The target is a bacterial morphogenetic protein: MKERPILFKGPLVRAILAGQKTVTRRVVKPQFQTAPVDVVDGVPSWDSPTNYAGEVQMNTQHGEPCPYGKPGDRLWVRETWARVGNCDPGYLTFAATYPGCLTPELENIPAANEIRWKPSIHMFRRDSRILLEITDVRVERLQDISRAGIRAEGLQCPPELASDDVSPNYRDWYPAAWRELWESTGGDWEANPWVWVVEFKRVTPP

The starting nanobody, numbered sequentially rather than by an antibody scheme, is: QVQLQESGGGLVQAGGSLRLSCAASGNPFARLAAGWYRQAPGKEREFVAAILRSGMAGYADSVKGRFTISRDNAKNTVYLQMNSLKPEDTAVYYCASLLFGYWGQGTQVTVSS

The two are predicted to dock like this:
């Protein structure tokens, strides 16, 4: 069992804390040339023909493991953070849930816009509050995401627009909302890349 | 922190019009999709309209053709133009950031016969 860092922006952190986000999609780098025939313990594989003395033989070839890990491995979440208060080093707090994540006994807490927030990439493991356990690792084309997959990414949508039984006039709305989220993070939807699909559950930190 | 602030509610005669506004502040993800729900006394909250950042909109059948949702991305504001109002449209109208579950406090719309 290994622990690795993973970064989430504030709204996605809130979705994880609310139990709404149980999967994340990350672009495979470098991209696969063809679909893997299998993914086992985060390792993609292919069958490929080889030629031995004029005969074709099928061999299994393995790719690089998923950089986030395999089922049973853990991910510790890095998020925007700070320390506040008139003490050294101050009280640990998190932008995604400020001020609600501070203890209620604290007085004279600053407004969120007065805090010098630190980037998620600088957070140490000991300051992380969210630990995830990987439950599954798959490979999919980005555009093959289902409505259930979009909900599991943590995107809440009106029930009338989220159902697979949506009228023809509105059935593309929820997939379009996912596309806009993907592109807002710098992604290229038209590329329809292979993505790691990493499913997880929240676990209690020791 | 995300805040949604509704305005534009009030009393109007049947056949009249109102324009509701929802100003959003905070995290950019709260601005990706927005919409309107309404709740009449003694009834469940129902969907009215939704709009994506791109302008793609969806409507409940009961308001289609009478209501128009729109947005001004420069102001981070979403609008609901309500025309040909009926007494059945009387409700508290709620703005929501639809992809992340943030809700406004609501604005009362009352349509008199």
């Amino acid at each position: 069992m290994k622990e690795r860092p993973i970064l989430f922006k504030g709204p996605l952190v809130r979705a994880i804390l609310a139990g709404q986000k149980t999967v994340t999609r990350r672009v495979v780098k470098p991209q696969f040339q063809t679909a893997p025939v299998d993914v086992v313990d985060g390792v993609p594989s292919w069958d490929s023909p080889t030629n031995y003395a004029g005969e074709v033989q099928m061999n299994t070839q393995h790719g690089e493991p998923c950089p986030y890990g395999k089922p049973g491995d853990r991910l510790w979440v890095r998020e925007t953070w700070a320390r506040v208060g008139n003490c050294d080093p101050g009280y640990l707090t998190f932008a995604a849930t400020y001020p609600g994540c501070l203890t209620p006994e604290l007085e004279n807490i600053p407004a969120a816009n007065e805090i010098r927030w630190k980037p998620s990439i600088h957070m140490f493991r000991r300051d992380s509050r969210i630990l995830l356990e990987i439950t599954d690792v798959r490979v999919e084309r980005l555009q093959d995401i289902s409505r259930a997959g979009i909900r599991a990414e943590g995107l809440q949508c009106p029930p009338e627009l989220a159902s697979d039984d949506v009228s023809p006039n509105y059935r593309d709305w929820y997939p379009a909302a996912w596309r806009e989220l993907w592109e807002s993070t710098g992604g290229d939807w038209e590329a329809n890349p292979w993505v790691w699909v990493v499913e997880f559950k929240r676990v209690t930190p020791p | 922190q995300v805040q949604l602030q509704e305005s534009g509610g009030g009393l109007v005669q049947a056949g009249g019009s109102l324009r509701l506004s929802c100003a959003a502040s905070g995290n950019p993800f709260a601005r990706l999709a927005a919409g309107w729900y309404r709740q009449a006394p003694g009834k469940e909250r129902e969907f009215v309209a939704a709009i994506l950042r791109s302008g793609m909109a969806g409507y409940a059948d009961s308001v289609k053709g009478r209501f128009t949702i729109s947005r001004d991305n420069a102001k981070n504001t979403v609008y609901l133009q309500m025309n040909s109002l009926k007494p059945e449209d009387t409700a508290v109208y709620y703005c929501a950031s639809l992809l992340f579950g943030y809700w406004g406090q609501g604005t009362q719309v009352t349509v008199s016969s």

Every structure and outcome here comes from a computed prediction of the interface and its score, with nothing measured in a lab.

The first candidate changes the binder's Ala33 to Asn and Tyr59 to His, and is far inferior to the starting design by the score. Ala33, in CDR1, rests against target Trp173, while Tyr59, in CDR2, has a backbone hydrogen bond with target Tyr170. The mutant has no reliable pose. A larger, polar side chain may sit poorly against the indole, but the two mutations cannot be judged separately.

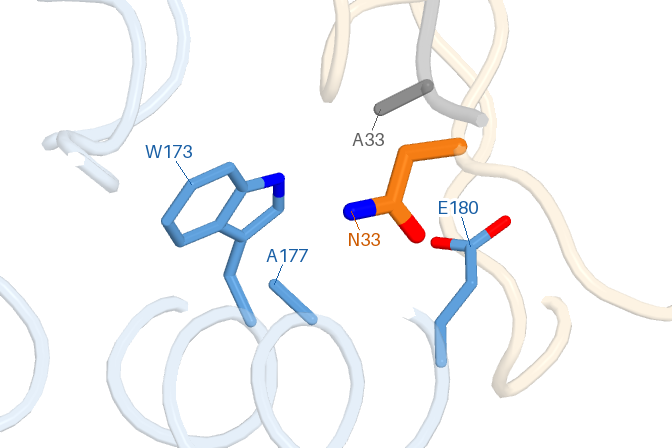
Binder Ala33 to Asn, with the old side chain gray, the new one orange, and target Trp173, Ala177 and Glu180 blue. Only one of the repeated predictions is pictured each time, with dashes for its possible hydrogen bonds; the discussion ignores those that don't recur across predictions.

Ser54 to Lys, in the binder's CDR2, is superior by the score and becomes the incumbent. Serine hydrogen-bonds to target Glu180 through both backbone and side chain. Lysine keeps the backbone bond, lies against Glu180 and reaches target Glu183 to form a salt bridge. That pairing probably outweighs the nearby positive charge of target Arg179 and the loss of packing between binder Tyr102 and target Arg14.

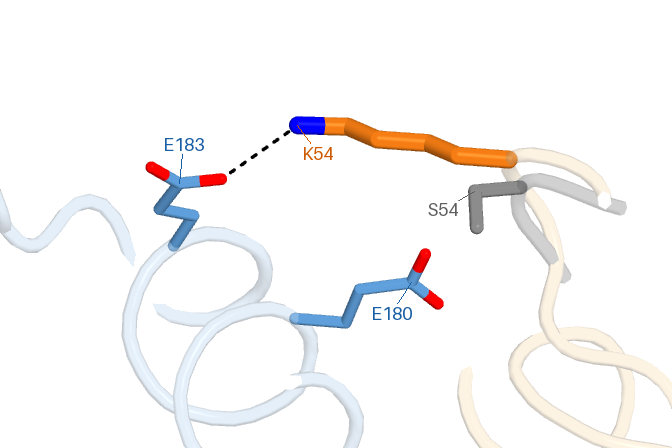
Binder Ser54 to Lys, beside target Glu180 and Glu183.

With Lys54 carried forward, changing binder Leu52 to Thr gives a far inferior score. Leucine spans a helical patch of the target made of Trp173, Ala176, Ala177 and Glu180. The mutant cannot be placed with confidence, and threonine is presumably too short and polar to cover that surface.

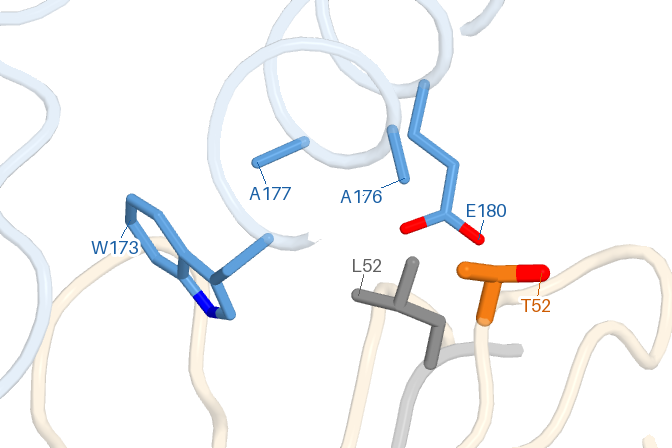
Binder Leu52 to Thr, with target Trp173, Ala176, Ala177 and Glu180.

Mutating binder Ala57 to Tyr is also far inferior by the score. The alanine only grazes target Trp173, and the tyrosine just brushes target Ser167 and Pro168. The nanobody shifts, taking its Ala33 and Ala50 off Trp173, and its framework Tyr37 trades packing on target Pro158 for a hydrogen bond to target Glu160. The bulky ring seems to unsettle the fit while adding little of its own.

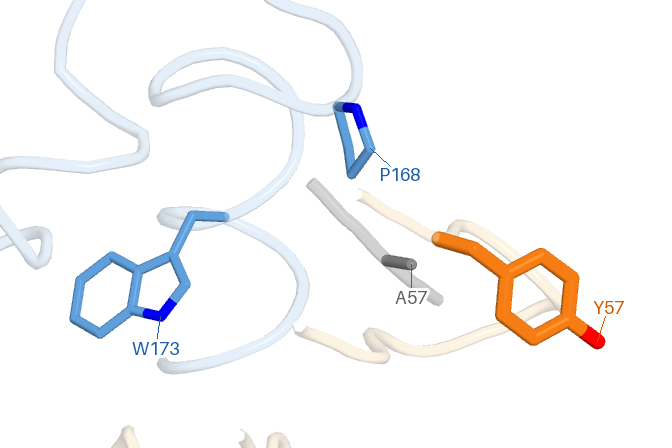
Binder Ala57 to Tyr, near target Pro168 and Trp173.

The next candidate combines Ala50 to Tyr with Met56 to Asn in CDR2, and by the score it is greatly inferior. Ala50 sits against target Leu161 and Trp173, while Met56 lies along target Asp172 and Trp173 and makes a backbone hydrogen bond to the latter. No dependable pose emerges. Crowding by tyrosine or the loss of methionine's flexible, nonpolar surface could be responsible.

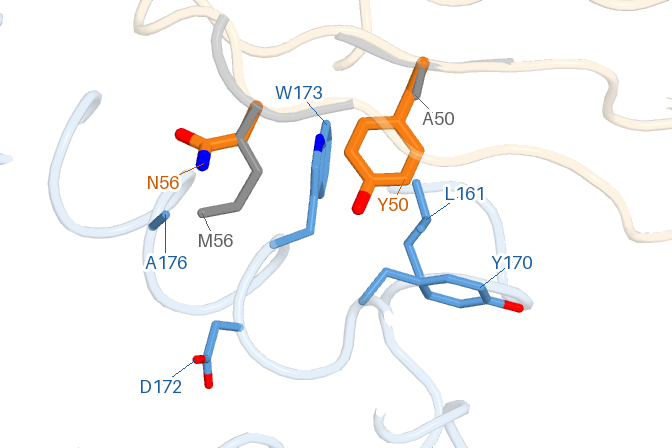
Binder Ala50 to Tyr and Met56 to Asn, overlaid on the incumbent's pose near target Leu161, Asp172 and Trp173.

Binder Leu52 to Ile scores as far inferior to the incumbent. In a shifted pose, isoleucine keeps target Trp173 and picks up Leu161, but leaves Ala176, Ala177 and Glu180. Binder Arg53 also loses its backbone hydrogen bond to Glu180, and binder Ala50 comes off Trp173. Since the two side chains are isomers, shape is the likely issue: isoleucine branches nearer the backbone.

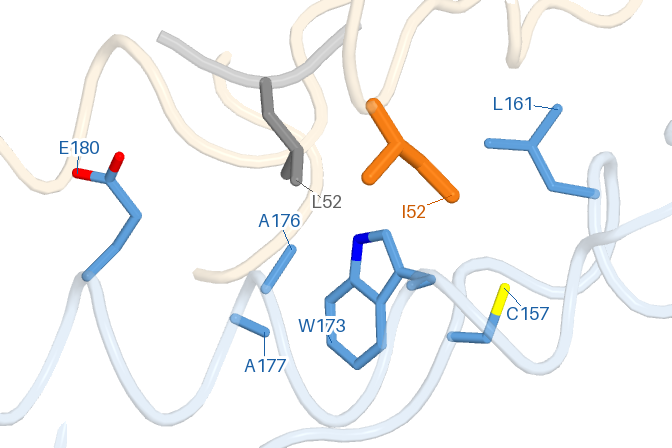
Binder Leu52 to Ile, among target Leu161, Trp173, Ala176, Ala177 and Glu180.

One position earlier, binder Ile51 to Gln is inferior by the score. Isoleucine makes only glancing contact with target Trp173, and glutamine finds no consistent partner. Even so, the nanobody moves, and its Ala33 and Ala50 again leave Trp173. The effect looks indirect, as though Ile51 helps hold CDR2 in shape.

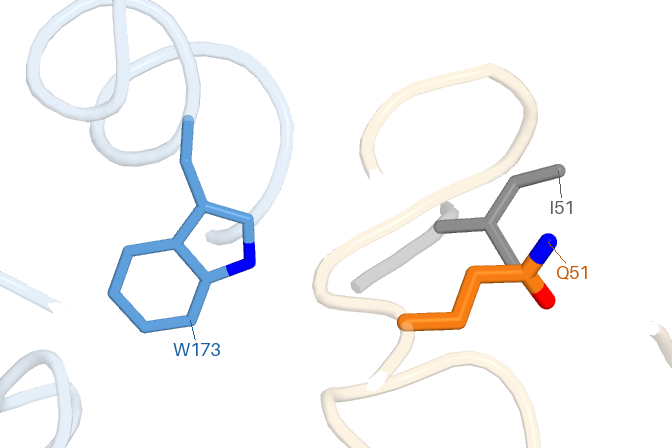
Binder Ile51 to Gln, with target Trp173.

Changing binder Leu52 to Met yields a candidate far inferior by the score. Leucine's fit across the target helix from Trp173 to Glu180 gives way to an uncertain pose. Methionine is hydrophobic too, but longer and more flexible. Together with threonine and isoleucine, it suggests that this patch favors leucine's particular shape.

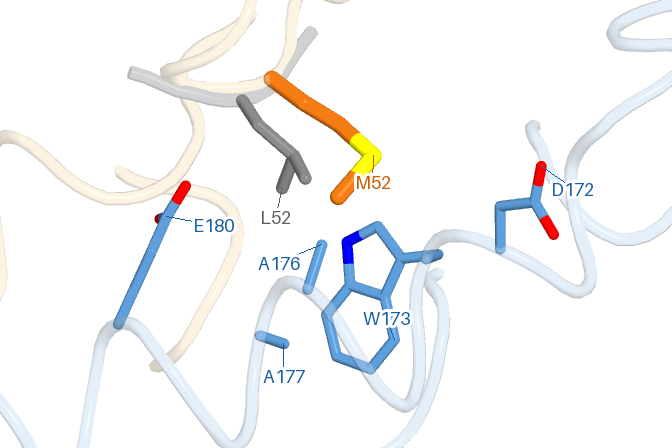
Binder Leu52 to Met, alongside target Trp173, Ala176, Ala177 and Glu180.

In the binder's CDR3, Phe100 to Trp is much inferior by the score. The phenyl ring lies against target Pro11, a common pairing of an aromatic face with a proline ring. The larger indole may not fit there, though without a trustworthy pose that remains a guess.

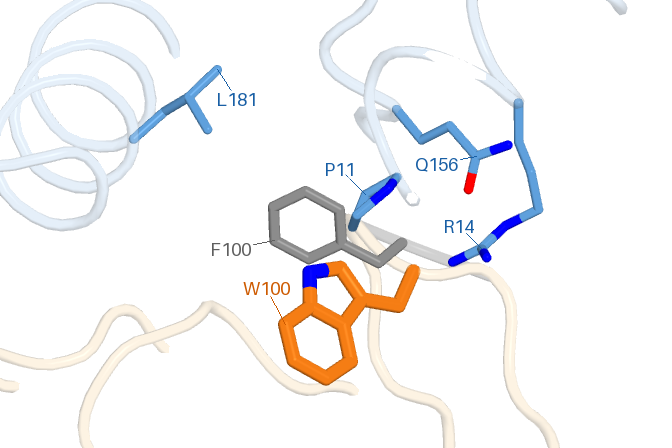
Binder Phe100 to Trp, with target Pro11, Arg14, Gln156 and Leu181.

When binder Arg53 to Lys is paired with Lys54 to Ile, the score is far inferior. Both original residues make backbone hydrogen bonds to target Glu180, and Lys54 adds the salt bridge to target Glu183. The prediction settles on no clear arrangement. Isoleucine cannot form that bridge, which is a plausible cost, but the mutation at 53 may also contribute.

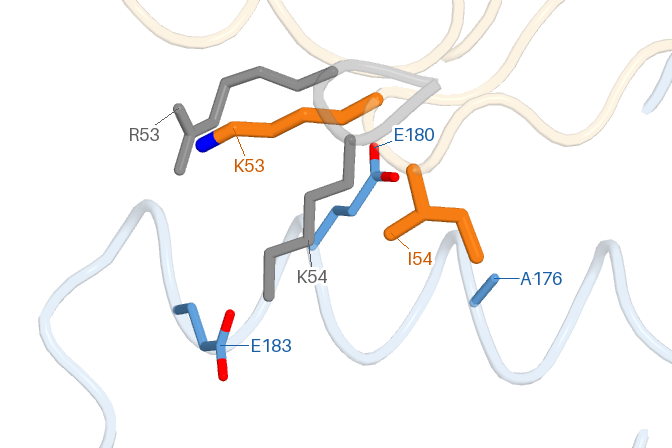
Binder Arg53 to Lys and Lys54 to Ile, near target Ala176, Glu180 and Glu183.

Phe29 to Pro, in the binder's CDR1, proves far inferior by the score. In the incumbent, Phe29 leans on target Lys9, whereas the mutant's placement is unresolved. Proline removes the aromatic ring and restricts the backbone, so it may both shorten the residue's reach and distort the loop.

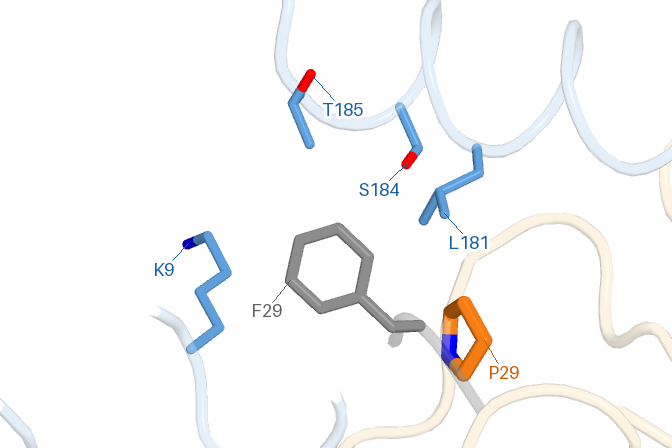
Binder Phe29 to Pro, overlaid on the incumbent's pose near target Lys9, Leu181, Ser184 and Thr185.

Another CDR1 candidate, Phe29 to Trp with Leu32 to Thr, is likewise far inferior by the score. It replaces the side chains that meet target Lys9 and target Leu181 and Ser184, respectively, and gives no credible pose. Extra bulk at 29 or reduced nonpolar surface at 32 could explain this.

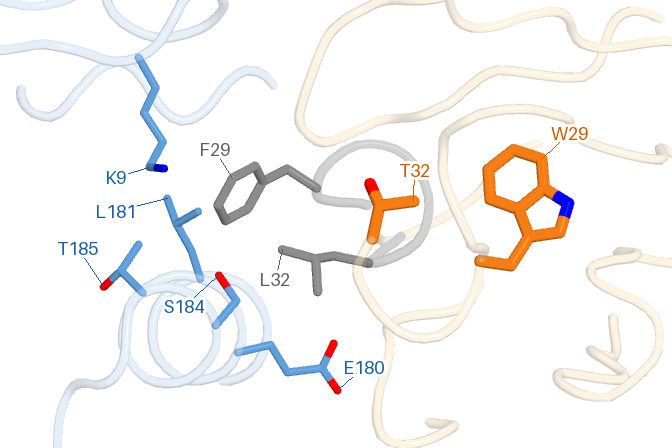
Binder Phe29 to Trp and Leu32 to Thr, laid onto the incumbent's pose with target Lys9, Leu181 and Ser184.

The score rates binder Lys54 to Tyr as far inferior. Tyrosine offers no positive charge to target Glu180 and Glu183, and the complex is not confidently modelled. Lost charge is probably only part of the reason, since uncharged serine supports a defined pose in the starting design. The rigid ring may also be hard to accommodate.

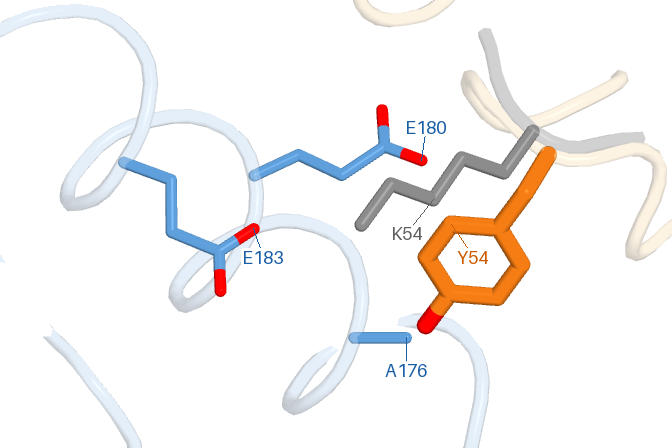
Binder Lys54 to Tyr, superimposed on the incumbent's pose beside target Ala176, Glu180 and Glu183.

Together, binder Tyr59 to Leu and Phe100 to Arg are greatly inferior by the score. Tyr59 only skims target Tyr170 in the incumbent, while Phe100 rests on target Pro11. Arginine would replace that ring with a positive charge near target Arg14, which could be unfavorable. With two mutations and no reliable pose, the cause stays open.

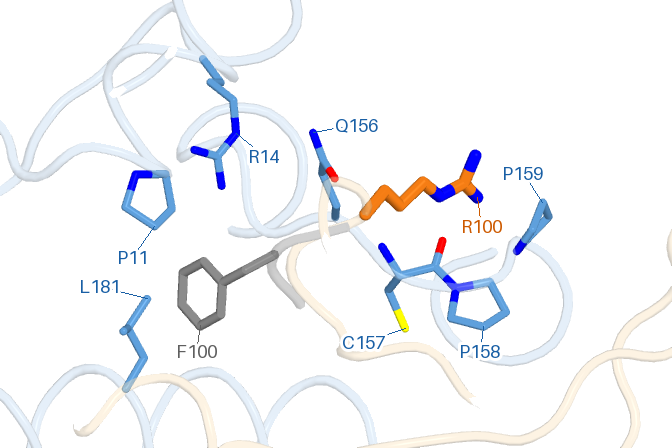
Binder Phe100 to Arg, laid onto the incumbent's pose near target Pro11, Arg14 and Gln156.

Combining binder Leu32 to Ile with Leu52 to Ile gives an inferior score. The pose shifts, and Ile32 keeps target Leu181 while exchanging Ser184 for Glu180. Ile52 retains only target Trp173, and the backbone bond from binder Arg53 to Glu180 is lost again. The setback is smaller than with Ile52 alone, so Ile32 appears to compensate partly, perhaps through new contacts of binder Pro28 with target Ser184 and binder Phe29 with target Leu12.

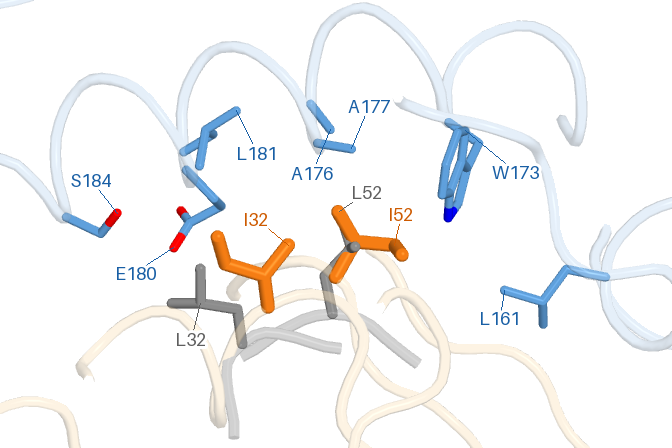
Binder Leu32 to Ile and Leu52 to Ile, with target Trp173, Glu180, Leu181 and Ser184.

Binder Phe29 to Leu with Leu98 to Ile is far superior by the score, and both mutations join Lys54 in the incumbent. Where Phe29 meets only target Lys9, Leu29 nestles among Lys9, Pro11, Leu12 and Leu181. In CDR3, Ile98 keeps target Pro158 but gives up Trp173. Binder Asn27, Phe100 and Tyr102 gain packing against target Pro11, Leu155 and Arg14, respectively, while binder Tyr37 leaves Pro158. A closer fit of leucine in that largely nonpolar patch is an attractive explanation, but neither mutation is tested alone, so the credit belongs to the pair.

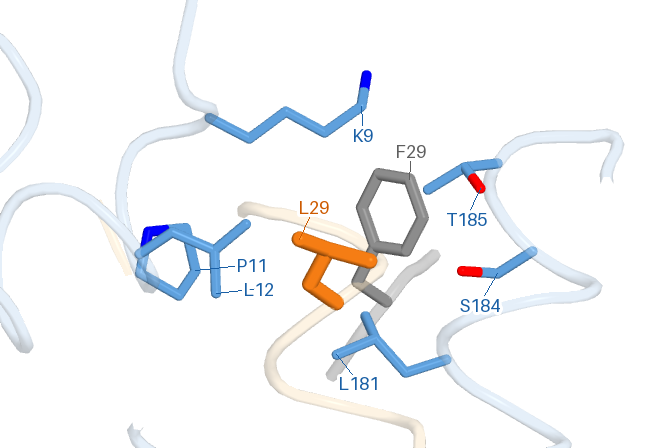
Binder Phe29 to Leu, among target Lys9, Pro11, Leu12 and Leu181.

From there, binder Ile98 to Val is about level by the score, so the incumbent keeps Ile98. Both side chains branch at the beta carbon and rest against target Pro158, which suggests that isoleucine's extra carbon adds little.

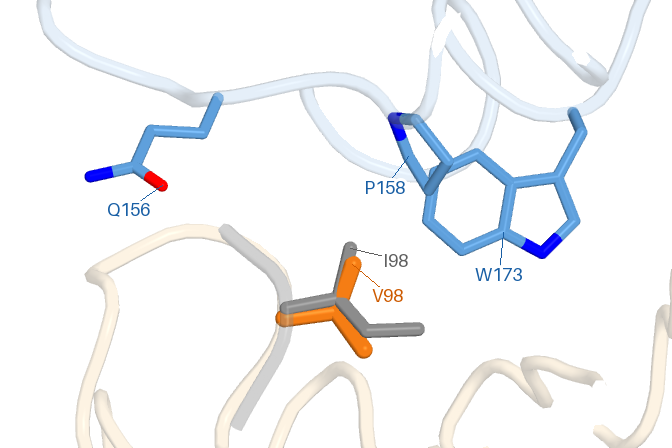
Binder Ile98 to Val, with target Gln156, Pro158 and Trp173.

The best design overall carries Phe29 to Leu, Ser54 to Lys and Leu98 to Ile. It is far superior to the start by the score and has a confidently predicted interface. Its sequence is: QVQLQESGGGLVQAGGSLRLSCAASGNPLARLAAGWYRQAPGKEREFVAAILRKGMAGYADSVKGRFTISRDNAKNTVYLQMNSLKPEDTAVYYCASILFGYWGQGTQVTVSS

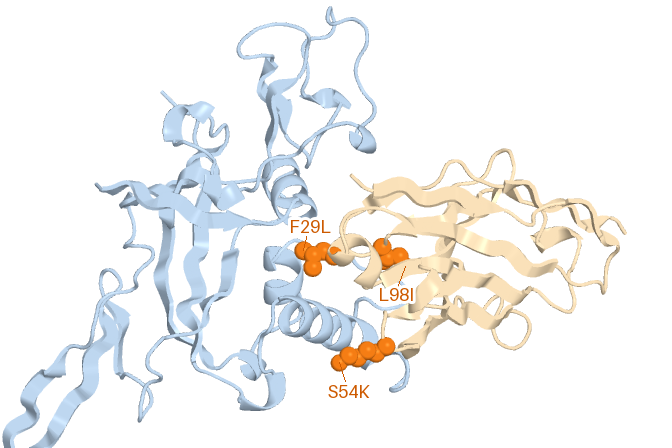
The whole final complex, with the target pale blue, the binder pale orange, and binder Leu29, Lys54 and Ile98 as orange spheres.

The predictions favor a binder that fits closely around target Trp173 and its helix, with small side chains at binder positions 33 and 50, leucine specifically at 52, and a flexible, nonpolar methionine at 56. Further along that helix, they favor backbone hydrogen bonds from binder 53 and 54 to target Glu180, and a lysine at 54 that reaches target Glu183. Binder leucines at 29 and 32 together cover the patch around target Pro11, Leu12 and Leu181. In CDR3, isoleucine or valine at 98 suits target Pro158, Leu99 pairs its backbone with target Gln156, and Phe100 lies against target Pro11.

The predictions argue against other side chains at binder 52, tyrosine at 54 or 57, tryptophan at 100, proline at 29 and glutamine at 51. Enlarging 33 or 50 and making 32 or 56 polar also look risky, though that evidence comes only from paired mutations. Every candidate whose shifted pose takes binder Ala50 off target Trp173 is inferior by the score, despite gaining contacts elsewhere, so the predictions favor keeping the fit around that tryptophan intact.